# Designing a nanobody against a Gemmatimonadota carrier domain

The target is a carrier domain-containing protein from Gemmatimonadota, possibly represented here by a single domain.

Target sequence: MSGAHVVLSRAALLSELLAWLNQRFAPDGPSIRADTPLFASGLLDSLRILELIAWTERAIGREIPDAAIRMDNFATPARIAELFATEDRHALR

Starting nanobody: QVQLQESGGGLVQAGGSLRLSCAASGNTSSTYVMGWYRQAPGKEREFVAAIIRSGFATYADSVKGRFTISRDNAKNTVYLQMNSLKPEDTAVYYCASLSGDYWGQGTQVTVSS

Computed backbone of the complex, before any changes:
């Protein structure tokens, strides 16, 4: 029998991303929110940025092209979820 | 389970170059984030460089412009090209799978003046 496809909605990806960010980078409790500025807040250094990109690629099941690895694309958890969520809607074209 | 095997360490004169290799065997899903750390005698282990499967890389400030990390995903191997070596680069260099928290046994790099 064929396996099930897992489609990460924007909301599902955001929820998983927030859980991971808070577990990984907010040891005093879940202070990272959907609109938390990840770079301007000083939360991310160069290794943490790399970990975030790697986590995102694993979550969406595909590589992120170099052109899409930009500070504005990773500025907040909400923005990451908006840009990288996998949706069946793309099959409409 | 990932096993990591480093090679390429040795003695080199200041200004010289070395290329370290790290072959990974086992579960490839544990090699998404790979990197190099180093530890000099009497000092804490410090970050050197890391690379993700897609090739995006980051470096410690102390090695930027001199070291290049790369990977060959078909061979499950990560490389560290070290140029313009300085005596302060002397350390045991450890390969790491940061996504799975696995470490190699280390390879000694000694840079003589």
């Amino acid at each position: 029998m064929s396996g099930a496809h897992v489609v990460l909605s924007r909301a599902a990806l955001l929820s998983e991303l927030l859980a991971w960010l808070n577990q990984r980078f907010a040891p005093d409790g879940p202070s990272i929110r959907a609109d938390t500025p990840l770079f301007a807040s000083g939360l991310l250094d160069s290794l943490r940025i790399l970990e975030l990109i790697a986590w995102t690629e694993r979550a969406i099941g595909r590589e992120i092209p170099d052109a899409a690895i930009r500070m504005d694309n990773f500025a907040t958890p909400a923005r990451i979820a908006e840009l990288f969520a996998t949706e069946d809607r793309h099959a409409l074209r | 389970q990932v096993q990591l095997q480093e090679s390429g360490g040795g003695l080199v004169q200041a200004g010289g170059s070395l290329r370290l290799s790290c072959a990974a065997s086992g579960n490839t899903s544990s090699t998404y984030v790979m990197g190099w750390y180093r530890q000099a005698p009497g000092k804490e282990r410090e970050f050197v460089a890391a690379i993700i499967r897609s090739g995006f890389a980051t470096y410690a400030d102390s090695v930027k412009g001199r070291f290049t990390i790369s990977r060959d995903n078909a061979k499950n191997t990560v490389y560290l090209q070290m140029n313009s070596l300085k005596p302060e680069d002397t350390a045991v260099y450890y390969c790491a799978s940061l996504s799975g928290d696995y470490w190699g046994q280390g390879t000694q790099v000694t840079v003589s003046s």

The site is largely helical. Target residues L47, L50, I53 and A54 form a hydrophobic patch, with I69 in a nearby loop and polar residues such as S46, E51, E57, R58, E63 and D66 around them. Numbering is sequential along each chain and follows no antibody scheme.

All structures and outcomes here are computed, with each effect coming from a comparison of predicted interfaces and none from measurement. Each design is compared with its parent, the best design so far.

## S29→N

Q: Binder S29, in CDR1, hydrogen-bonds through its backbone to target R58. What happens with asparagine here?

A: Predicted affinity stays about level, and the parent is kept. N29 makes the same bond, as one might expect of a contact that uses the main chain.

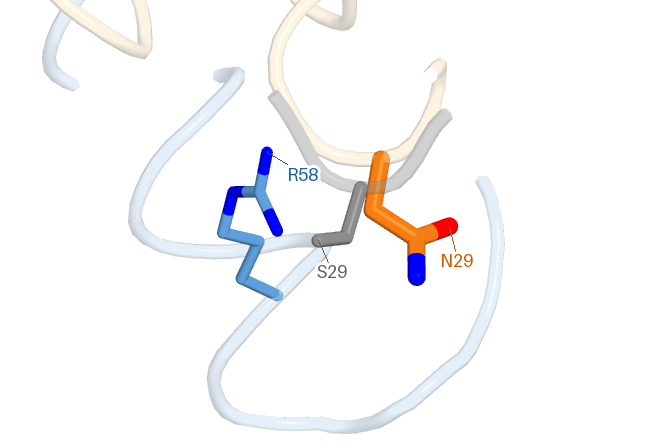
S29→N beside target R58, with the old side chain gray, the new one orange and target residues blue. Dashes in these pictures mark polar contacts in a single prediction; the description keeps to bonds found in a majority of the models.

## I52→L

Q: Binder I52, in CDR2, rests against target L50, I53 and A54. How does its isomer leucine fare?

A: The modelled interaction gets weaker, so I52 stays. The variant has no reliable placement on the target. Leucine is similarly hydrophobic but branches farther from the backbone, which suggests that shape matters here.

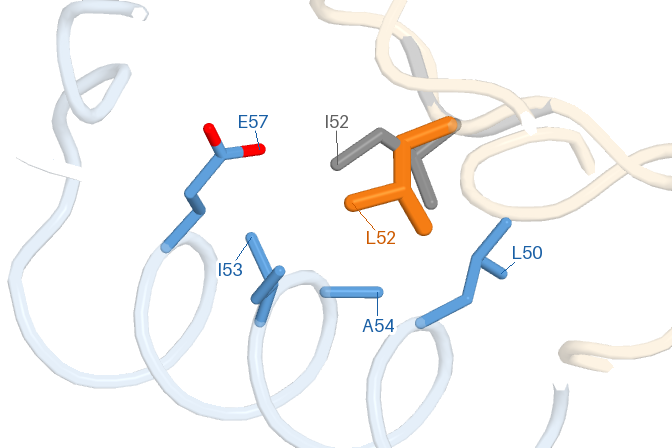
I52→L laid onto the parent's pose, near target L50, I53, A54 and E57.

## V33→L and T58→A

Q: Binder V33 in CDR1 touches target L50, while binder T58 in CDR2 touches target S46 and L50. What if the first grows and the second shrinks?

A: Predicted affinity rises, and this design becomes the parent. L33 reaches target E51 as well as L50, and A58 keeps the threonine's contacts. Binder Y32 now meets target E57, and binder R53 forms a salt bridge with target E63. Meanwhile binder S54 loses target E57 and E63, and binder F56 loses target I53. The pair may let the loops settle differently around the helix, but neither mutation can be credited alone.

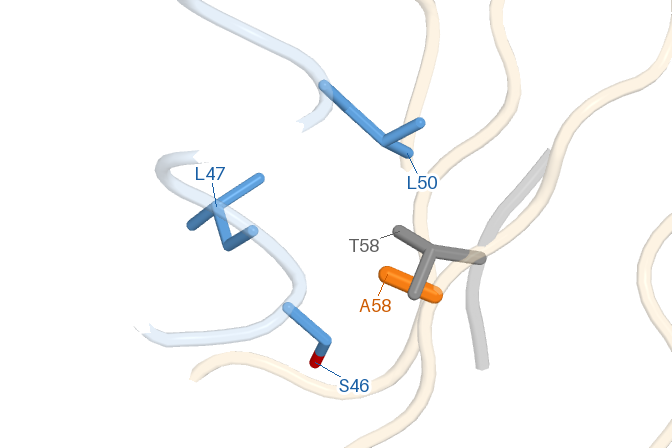
T58→A with target S46, L47 and L50.

## I51→K

Q: Binder I51, in CDR2, only grazes target L50. What does a positive charge do here?

A: The modelled interaction is essentially unchanged, and the mutation is not carried forward. K51 is just as peripheral. Binder S54 regains target E57 and E63, binder F56 trades target L50 for D66, and the R53 salt bridge disappears. These shifts may roughly cancel.

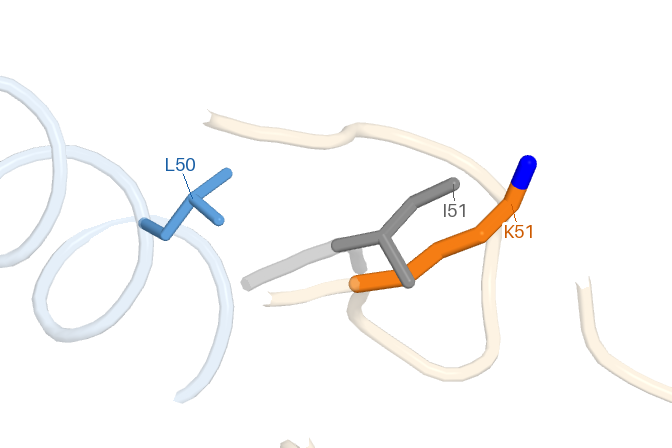
I51→K near target L50.

## R53→W

Q: Binder R53, in CDR2, pairs with target E63. What follows from swapping it for tryptophan?

A: Predicted affinity falls, and the parent stands. The position of the nanobody becomes uncertain. A bulky, neutral ring probably suits this acidic edge less well than a flexible cation, although the previous design lost the salt bridge at no net cost.

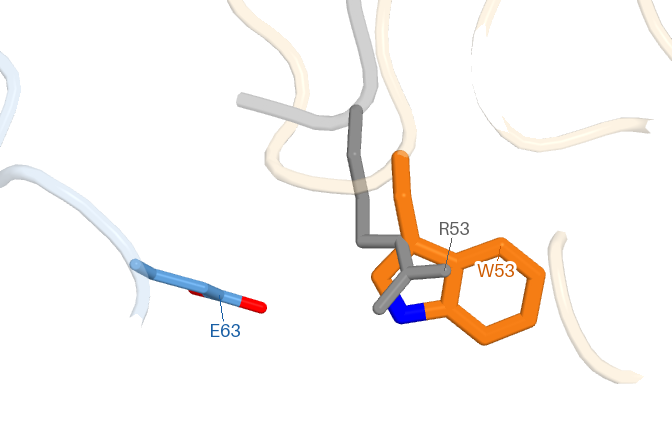
R53→W beside target E63.

## Y32→R

Q: Binder Y32, in CDR1, lies against target E57. How does arginine do next to that glutamate?

A: The modelled interaction gets much weaker, and the mutation is dropped. No dependable binding arrangement emerges. Target R58 adjoins E57, so the new charge may meet repulsion as well as attraction.

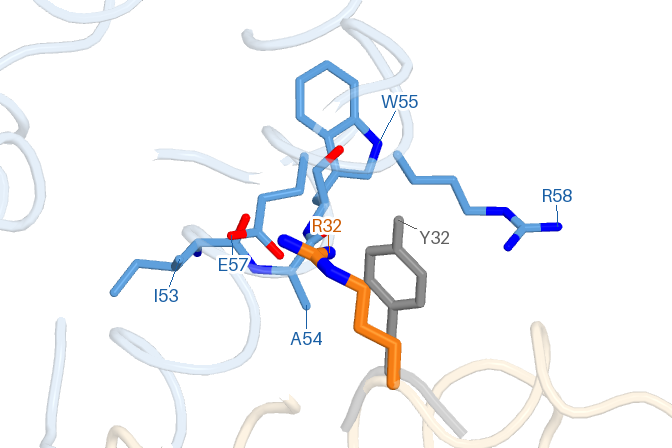
Y32→R laid onto the parent's pose, near target I53, A54, W55, E57 and R58.

## A50→V

Q: Binder A50, in CDR2, brushes target L47 and L50. What comes of a larger hydrophobic side chain?

A: Predicted affinity drops sharply, so alanine stays. The complex can no longer be modelled with confidence. A light contact need not mean spare room, and valine's extra methyl groups may crowd the target leucines or the binder's own side chains.

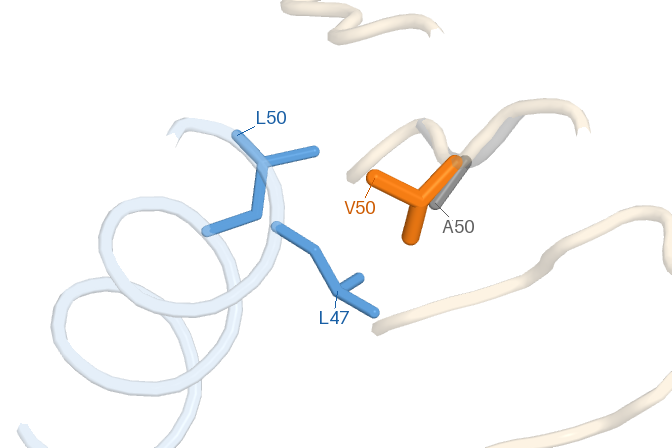
A50→V laid onto the parent's pose, near target L47 and L50.

## I52→K

Q: In the current parent, binder I52 contacts target L50 and I53. What happens with lysine?

A: The modelled interaction is far weaker, and I52 is retained. Again the placement is unreliable. Lysine lacks isoleucine's compact shape, and it would probably bring a charge onto the hydrophobic patch, where shedding water is costly.

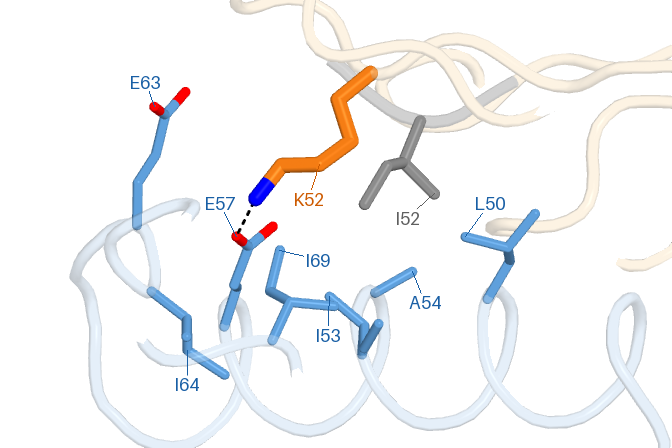
I52→K among target L50, I53, A54, E57, E63, I64 and I69.

## Y32→P

Q: Binder Y32 still leans on target E57. What does proline, small and rigid, do in its place?

A: Predicted affinity goes up, making this the new parent. P32 sits against target A54 and R58, while binder F56 loses target L50. Proline may steady CDR1, and it offers the helix an uncharged ring where the arginine brought a charge.

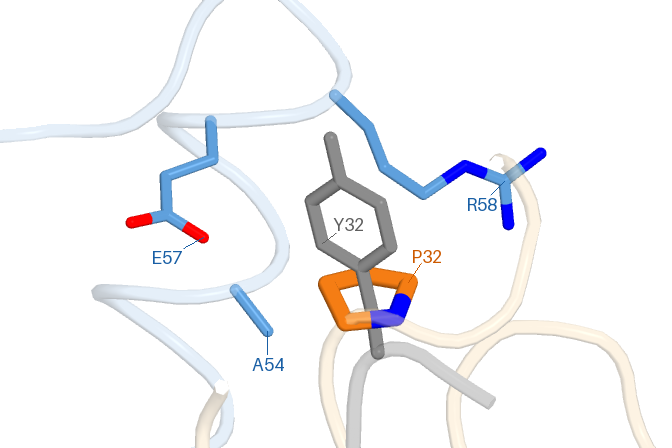
Y32→P with target A54, E57 and R58.

## I51→H and I52→W

Q: Binder I51 skims target L50, and binder I52 nestles against target L50 and I53. How do two aromatic replacements fare?

A: The modelled interaction weakens greatly, and neither mutation is kept. The prediction finds no convincing fit. Tryptophan is the likelier cause, since other changes at binder position 52 also cost predicted affinity while position 51 accepted lysine, but this design cannot separate the two.

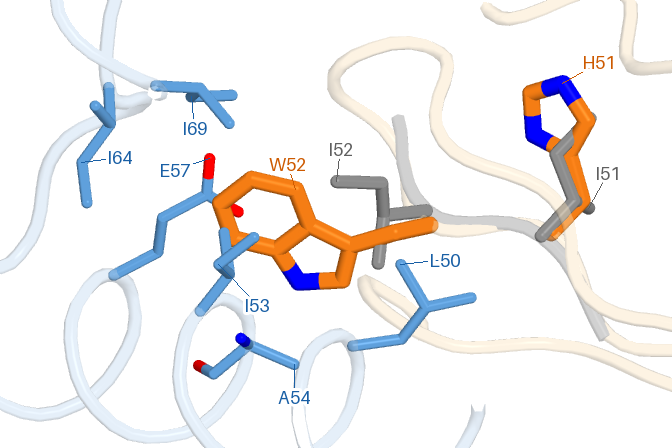
I52→W and I51→H laid onto the parent's pose, near target L50, I53, A54, E57, I64 and I69.

## F56→Y and L98→G

Q: Binder F56 in CDR2 touches target I69, and binder L98 in CDR3 has only a faint contact with target L47. What if one gains a hydroxyl and the other loses its side chain?

A: The modelled interaction gets stronger, and both mutations pass into the new parent. Y56 keeps the contact with target I69, and G98 has no consistent partner. These contacts do not explain the gain. The hydroxyl could suit the polar surroundings, or glycine could let CDR3 relax.

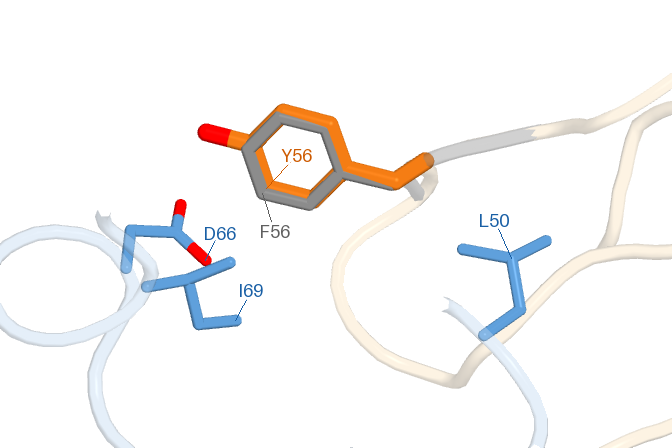
F56→Y with target L50, D66 and I69.

## A57→L

Q: Binder A57, in CDR2, is marginally in contact with target L50. What does leucine change?

A: Predicted affinity declines, so the parent is unchanged. L57 makes no more of target L50 than alanine did, and neighbouring binder A58 loses its contact with that leucine. The R53 salt bridge to target E63, absent in this parent, reappears. The added bulk may shift the backbone without supplying useful packing.

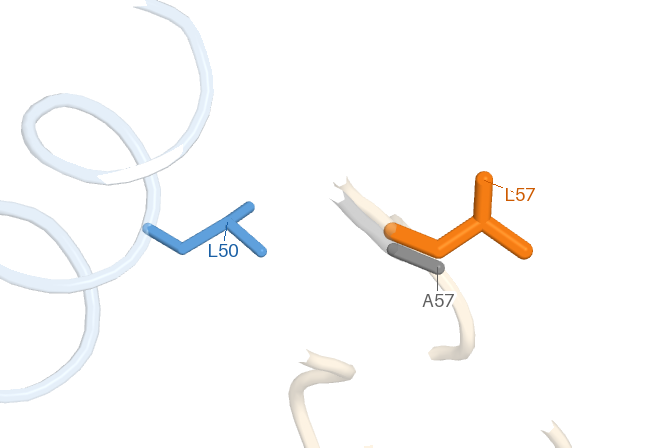
A57→L near target L50.

## L33→I

Q: In this parent, binder L33 rests on target E51. How does isoleucine compare?

A: Predicted affinity falls steeply, and L33 stays. I33 touches target E51 and A54, and binder Y59 gains a backbone hydrogen bond to target S46. However, binder P32 loses target A54, binder R53 loses target E63, and binder A58 loses target L47. Branching next to the backbone, as the original valine also does, may seat the loops less well, though these exchanges hardly account for so large a fall.

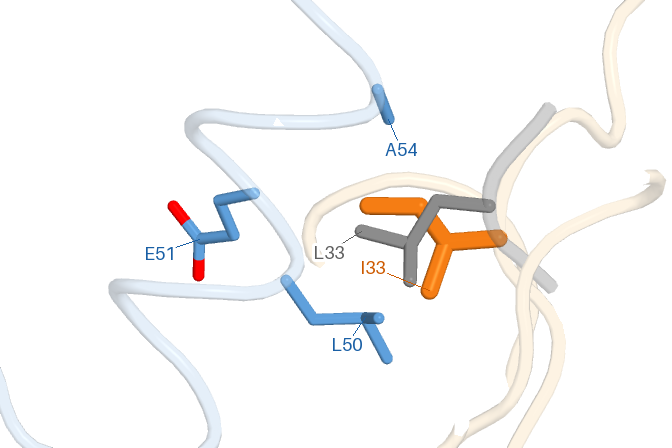
L33→I with target L50, E51 and A54.

## P32→Y

Q: Binder P32 now touches target A54. What happens when tyrosine returns, with Y56 and G98 in place?

A: The modelled interaction gets much stronger, and this design takes over as parent. Y32 lies along target A54, E57, R58 and R62 and hydrogen-bonds to the R62 backbone. Binder S29 gains hydrogen bonds to target R58, and binder R53 forms its salt bridge with target E63, though binder A58 loses target L47.

Proline was favored over tyrosine earlier, and only F56→Y and L98→G distinguish the two comparisons. One or both presumably allow a seating in which the tyrosine reaches the target loop.

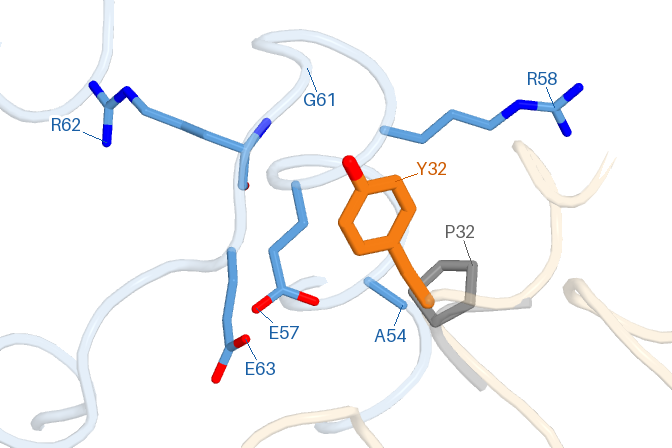
P32→Y among target A54, E57, R58, G61, R62 and E63.

## R53→Q and Y56→F

Q: Binder R53 packs against target E63 and forms a salt bridge with it. Binder Y56 now hydrogen-bonds to target D66 and touches both D66 and I69. What follows from removing the charge and the hydroxyl?

A: Predicted affinity drops a long way, and both mutations are discarded. Q53 has no lasting target contact, and F56 lies against target L50, I53 and I69, without the bond to D66. Binder Y32 loses target E57 and R62, and binder S29 loses a hydrogen bond to target R58. The two polar contacts may help position the whole nanobody, but their separate shares are unknown.

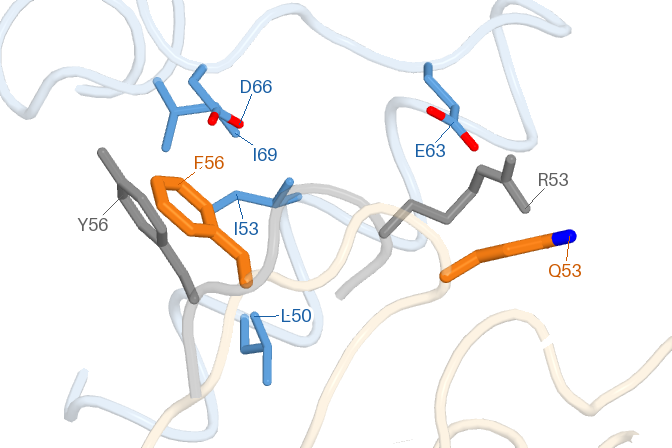
Y56→F and R53→Q with target L50, I53, E63, D66 and I69.

## A58→I

Q: Binder A58 sits against target S46 and L50. What does isoleucine do there?

A: The modelled interaction becomes much weaker, and A58 remains. The variant cannot be placed with any certainty. Both threonine and alanine fit here in earlier designs, so isoleucine probably exceeds the space available.

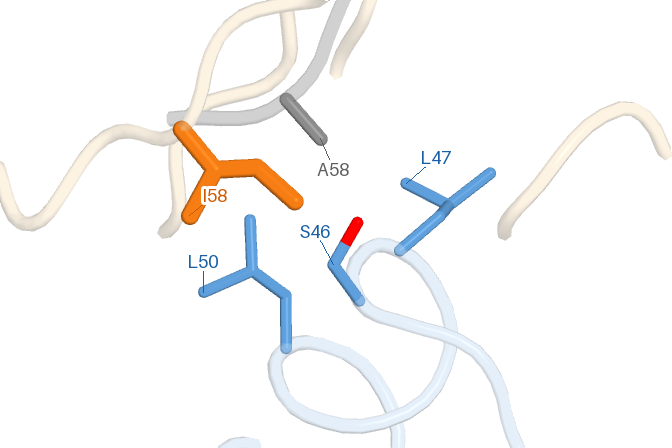
A58→I laid onto the parent's pose, near target S46, L47 and L50.

## What the predictions favor

The best design overall is the one produced by P32→Y. It differs from the start by V33→L, F56→Y, T58→A and L98→G. Its predicted affinity is far higher than the starting design's, and its interface is modelled with confidence.

Final nanobody: QVQLQESGGGLVQAGGSLRLSCAASGNTSSTYLMGWYRQAPGKEREFVAAIIRSGYAAYADSVKGRFTISRDNAKNTVYLQMNSLKPEDTAVYYCASGSGDYWGQGTQVTVSS

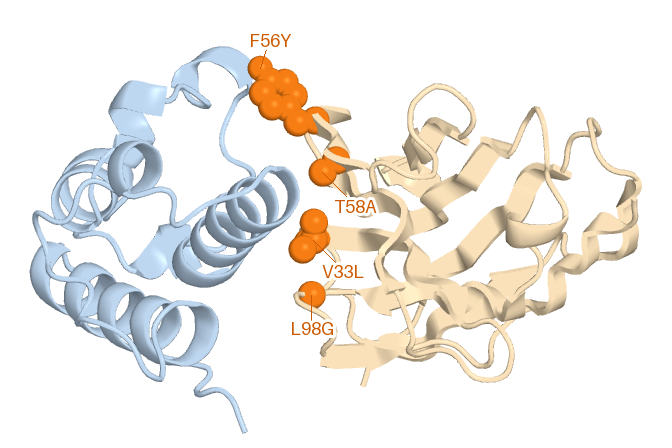
The final complex, with the target pale blue, the binder pale orange and side chains that differ from the start as orange spheres.

At the centre of the site, the predictions favor closely fitted hydrophobic side chains: isoleucine at binder position 52 against target L50 and I53, and leucine at 33 against target L50, E51 and A54. Binder positions 50, 57 and 58 do best kept small. Framework F47 covers target L47 and CDR3 S99 touches target E51, though neither is varied here.

Around the edge, the predictions favor side chains that both pack and make polar contacts. Binder Y32 reaches the backbone of target R62, binder R53 pairs with target E63, and binder Y56 bonds to target D66 while touching I69. The advantage of Y32 appears in the design carrying Y56 and G98. Binder position 29, whose backbone meets target R58, accepts serine or asparagine.

The changes to avoid, by these predictions, are extra bulk at binder positions 50, 57 and 58, arginine at 32, tryptophan at 53, lysine at 52, and removing the R53 charge and Y56 hydroxyl together. Even exchanging leucine and isoleucine at 33 or 52 lowers predicted affinity, so this target appears to ask for the right shape as much as for hydrophobicity.